# Substitutions in a minibinder against a Bacteroidota sugar epimerase

The binder covers a largely hydrophobic stretch of β-strands on a sugar epimerase from Bacteroidota, bordered by loops that mix nonpolar, polar and charged side chains. It is a 76-residue minibinder whose two helices, joined by a loop, lie across this surface.

Target sequence: MDIPRIIEGGKYTDERGALFYNNDFVLQNIRRIYCLENTDTELIRGWTGHKIERRWFSAICGSFILRLIKINDWENPAEDSDILEFELNADKLDVLYMPAGYASAIQANERNSKLMIMVDHLLGEVEDDYRFQINYFKKLLR

Starting binder sequence: GEPSLEQQLEQAQQNQLMQFMKLLGVMPALNKAGPGKASEALNKAFDDAFEALQKAQEKYAEVADALEEAQKKANQ

All structures and outcomes are computed rather than measured, with each substitution judged by how it alters the predicted interface. Each variant is made from, and compared with, the best design so far, called the template.

## 1. F20I and L30R

With F20I and L30R, the design is expected to be a far weaker binder. In the template's first helix, F20 rests against target L27 and M116, while binder L30 grazes target I60 and C61. The variant cannot be placed reliably on the target. Losing the aromatic ring or bringing a charge to a nonpolar patch could each be responsible.

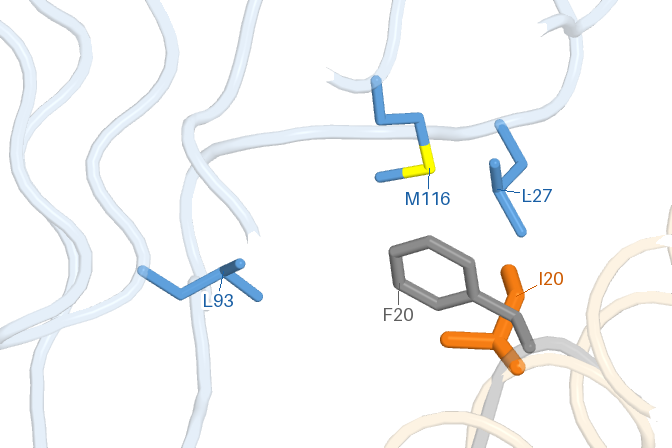
F20I near target L27, L93 and M116, with the variant laid onto the template's pose, the old side chain gray, the new one orange and target residues blue. In every panel, a dashed line is a polar contact in that particular model; the description keeps to bonds found in a majority of the models.

## 2. L23W

L23W alone is predicted to weaken binding greatly. Binder L23, in the first helix, only just reaches target M116, and no dependable complex emerges with tryptophan. The indole may be too large for the space available.

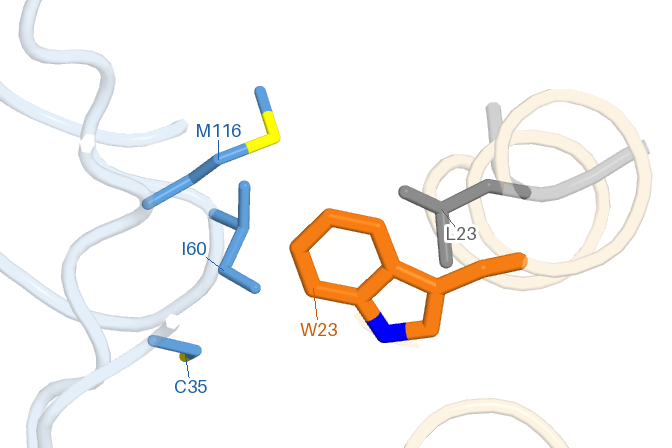
L23W with target C35, I60 and M116.

## 3. Q16V and P28K

Combining Q16V with P28K gives what is expected to be a much weaker binder. In the template's first helix, Q16 lies against target L27, and P28 against target A18 and F20. A charged lysine seems ill suited to the latter patch, but the variant's placement is uncertain and the valine may also contribute.

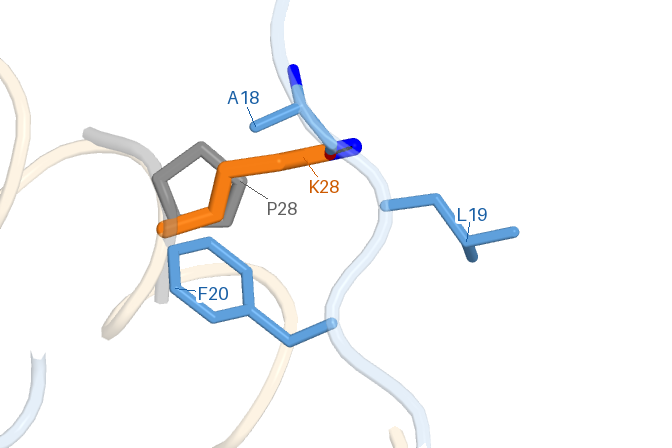
P28K beside target A18, L19 and F20.

## 4. A61Q

A far weaker binder is expected from A61Q. Binder A61, in the second helix, touches target R31 and L122. The variant has no trustworthy bound structure, though a long side chain ending in a polar amide may fit poorly beside leucine and the aliphatic stem of arginine.

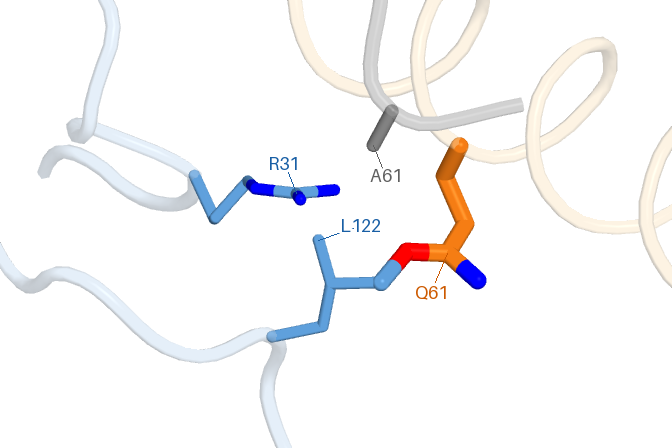
A61Q with target R31 and L122.

## 5. Q16A and P35E

Predicted binding falls steeply with Q16A and P35E. Alanine shortens the side chain that meets target L27, and glutamate replaces the loop proline that nestles against target C61, E110 and N112. Repulsion from target E110 is plausible, but the variant's contacts are unresolved and the two effects cannot be separated.

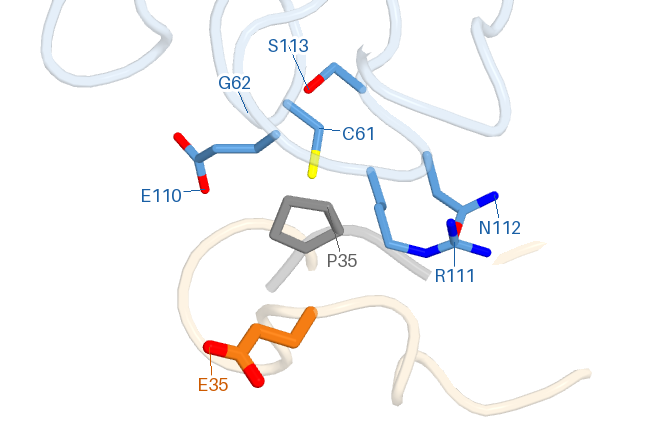
P35E near target C61, E110 and N112, with the variant laid onto the template's pose.

## 6. P28R and P35H

The variant carrying P28R and P35H is expected to bind much more weakly. It gives up the prolines facing target A18 and F20 and the patch around target N112, and its position on the target becomes uncertain. Larger, polar replacements could disturb both packing and backbone shape.

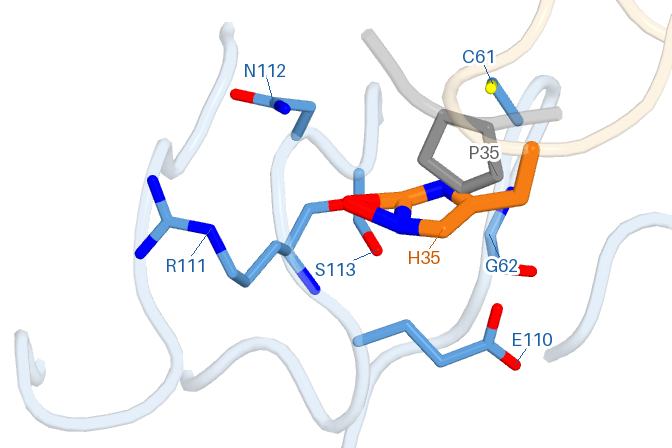
P35H with target C61, G62 and E110 to S113.

## 7. L30F and Q54I

Together, L30F and Q54I are expected to make a far weaker binder, so the starting design remains the template. Binder Q54, in the second helix, hydrogen-bonds to the backbone of target I33, which an isoleucine side chain cannot do. Phenylalanine might also crowd target I60 and C61. Without a reliable complex, both explanations are tentative.

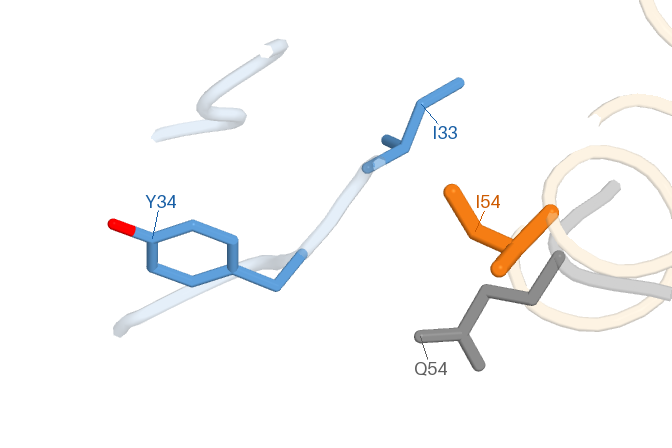
Q54I near target I33 and Y34, with the variant laid onto the template's pose.

## 8. L17Q and L24V

With L17Q and L24V, the design is expected to be a far stronger binder, and both enter the template. Binder L17 has no persistent contact, whereas Q17 meets target V26 and hydrogen-bonds to the backbone of target L27. Binder V24 keeps the leucine's contact with target L93 and adds target F20.

Nearby, binder Q13 gains a hydrogen bond to the target L27 backbone and binder F20 reaches target F25, although binder Q57 loses its bond to the target I30 backbone. The first helix appears better seated, but neither substitution can be credited alone.

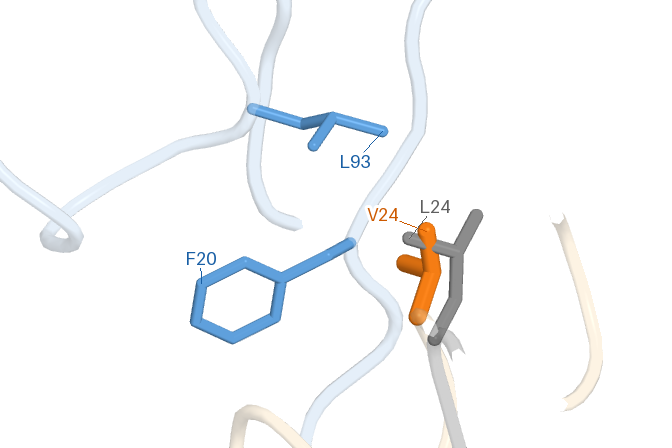
L24V with target F20 and L93.

## 9. F20H and A61L

A weaker binder is expected from F20H with A61L, and neither is kept. Binder F20 contacts target F25, L27, L93 and M116, of which histidine retains only L27. Binder Q13 and Q54 also lose their hydrogen bonds to the target backbone. Binder L61 keeps target R31 and adds L122, so the more polar ring in a hydrophobic site is the likelier cause, though it is not tested alone.

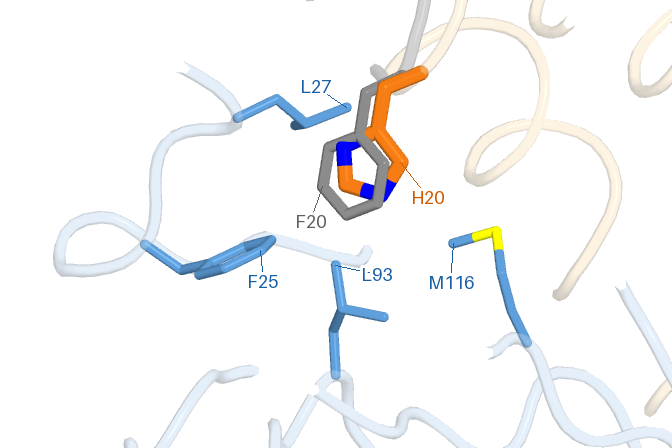
F20H among target F25, L27, L93 and M116.

## 10. A61V

A61V is expected to yield a stronger binder and is carried forward. The template's alanine touches only target R31, while valine also reaches target L122, although binder Q57 loses contact with target I30. Given the result with glutamine, this site seems to reward modest, nonpolar bulk.

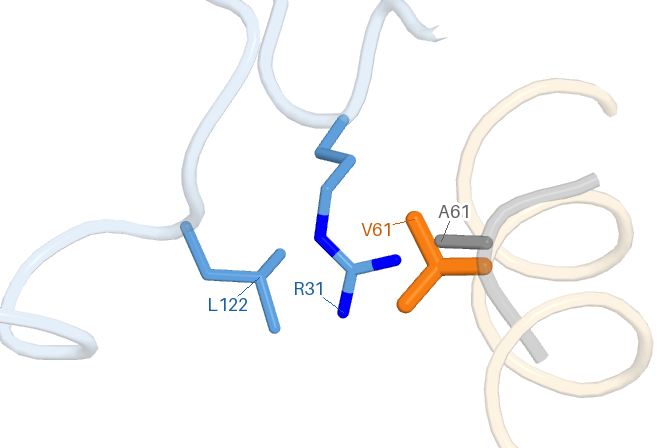
A61V with target R31 and L122.

## 11. M27G and Y60H

M27G and Y60H sharply reduce predicted binding. Binder M27 lies against target F20, I60 and L93, whereas glycine scarcely reaches I60. In the second helix, binder Y60 contacts and hydrogen-bonds to target N29, but histidine meets target Q28 instead. Binder N31 also loses its bond to the target A90 backbone. Glycine probably leaves a hydrophobic gap and loosens the helix, though the histidine may share the blame.

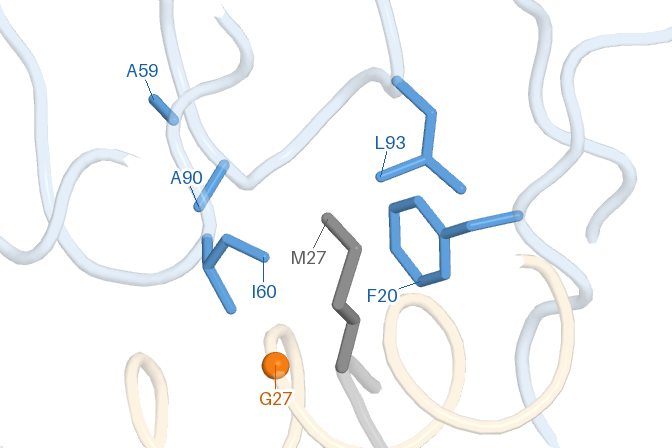
M27G near target F20, I60 and L93.

## 12. P35K

On its own, P35K is expected to produce a much weaker binder. The proline sits against target E110 and N112, while lysine finds no lasting partner. Binder P28 also loses target A18, although binder L30 gains target C61. As glutamate and histidine here also appear in poorly ranked variants, the compact, rigid proline probably both shapes the loop and fits the surface.

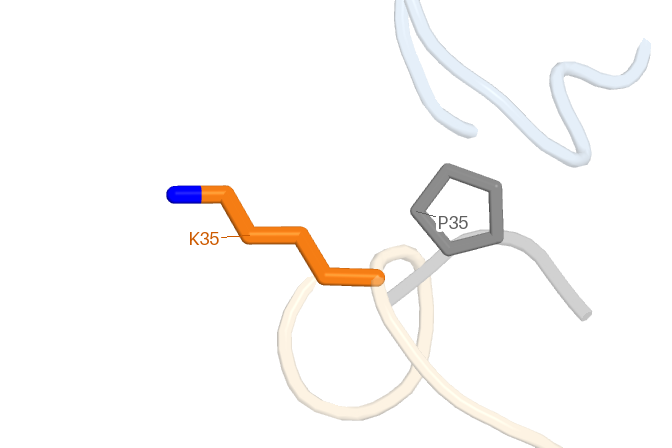
P35K, with the old binder laid onto the new pose and no target residue close enough to be drawn.

## 13. L23F and L53S

The pairing of L23F and L53S is predicted to bind more weakly. Binder F23 adds target I60 to the existing contact with M116, but S53 gives up most of the leucine's contact with target I33. Binder Q17 loses target V26 and L27, and binder F20 loses target F25. Serine may leave a hydrophobic spot uncovered, or the larger ring may displace the first helix.

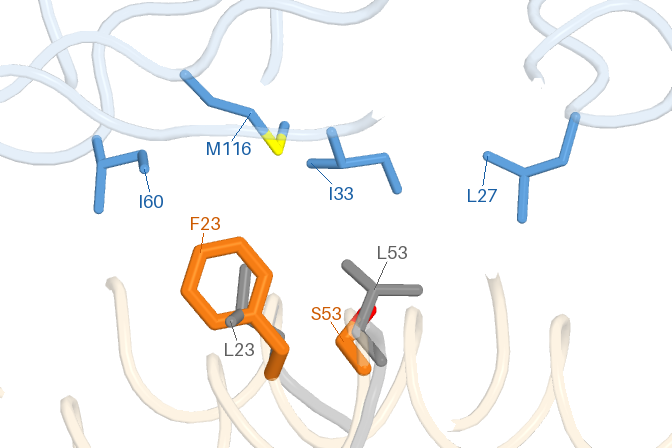
L23F and L53S with target L27, I33, I60 and M116.

## 14. A64I

With A64I, a weaker binder is expected. Alanine and isoleucine alike only brush target R31, but binder D65 loses its salt bridge to that arginine, and binder Q57 its hydrogen bond to the arginine's backbone. The added bulk may shift the second helix, and new bonds to the backbone of target Q28 and I30 apparently do not compensate.

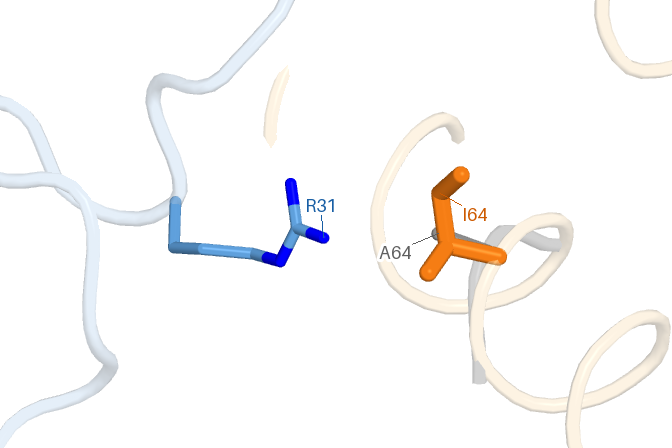
A64I beside target R31.

## 15. Q13E and Y60S

Q13E and Y60S lower the expected binding strength, leaving the template unchanged. Binder position 13 trades a marginal contact with target L27 for one with target Q28. Serine loses the tyrosine's packing and hydrogen bond with target N29, presumably because it is too short, and binder Q17 disengages from target V26 and L27. Either substitution could account for the decline.

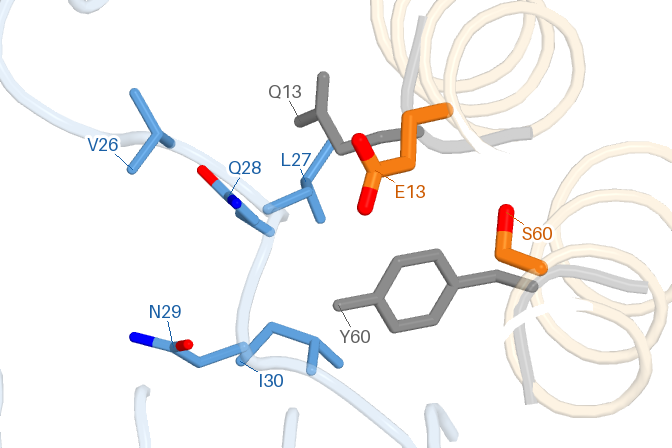
Y60S and Q13E with target V26 to I30.

## 16. Q57T

The Q57T variant is expected to be a stronger binder and becomes the template. Binder Q57 contacts target R31 and I33 and hydrogen-bonds to the R31 backbone, whereas threonine simply rests against R31. Elsewhere, binder Q16 gains a hydrogen bond to the target I30 backbone, and binder F20 reaches target M118. The local contacts do not explain the gain, but a shorter side chain may let the first helix settle closer.

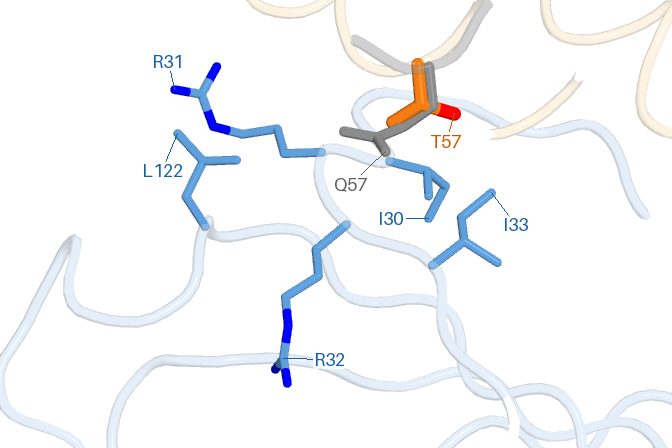
Q57T with target I30 to I33 and L122.

## 17. Q13M and P28W

Introducing Q13M and P28W is expected to give a weaker binder, and neither is retained. Methionine forfeits the glutamine's hydrogen bond to the target L27 backbone. Tryptophan keeps target A18 and F20 and adds K11, but binder M27 moves from target F20 and L93 to M116. The lost bond, the rearranged packing or both may outweigh the added contact.

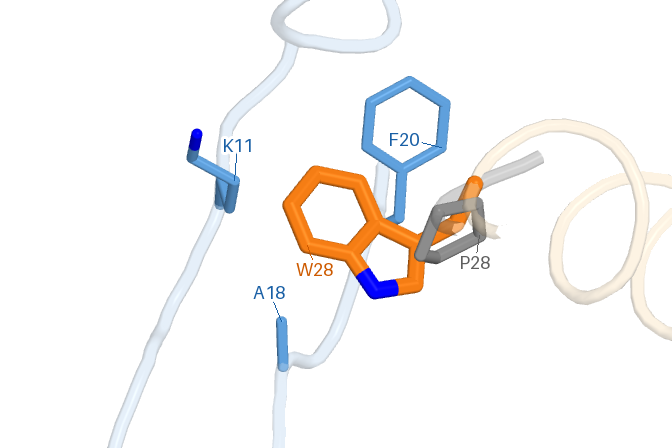
P28W with target K11, A18 and F20.

## What the predictions favor

The best design of the series carries L17Q, L24V, Q57T and A61V. Its interface is confidently modelled, and it is expected to be a far stronger binder than the starting design.

Final binder sequence: GEPSLEQQLEQAQQNQQMQFMKLVGVMPALNKAGPGKASEALNKAFDDAFEALQKATEKYVEVADALEEAQKKANQ

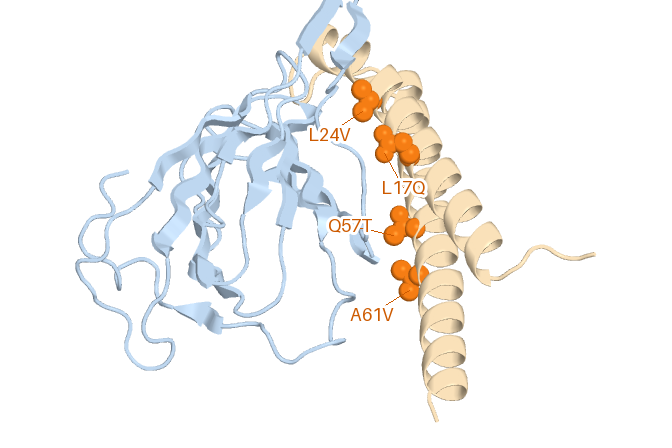
The whole final complex, with the target pale blue, the binder pale orange and side chains that differ from the start as orange spheres.

The predictions favor a closely fitted hydrophobic center. Binder F20, L23, V24, M27 and P28 cover the patch formed by target A18, F20, F25, L27, I60, L93, M116 and M118. From the second helix, binder F46 and F50, neither varied here, join L53 over the target's strands. Proline is preferred at binder position 35, threonine over glutamine at 57, and valine over alanine at 61.

Around this center, the favored design uses neutral amides to hydrogen-bond to the target backbone, through binder Q13, Q16, Q17, N31 and Q54. It also keeps binder Y60 against target N29 and binder D65 paired with target R31.

The clearest things to avoid in the binder, each tested alone, are tryptophan at 23, lysine at 35, glutamine at 61 and isoleucine at 64. Paired substitutions argue less directly against shrinking binder F20, M27, L53 or Y60, or replacing P28 with a large residue. On this surface, the predictions favor preserving the nonpolar fit and the bonds to the target backbone over simply adding bulk.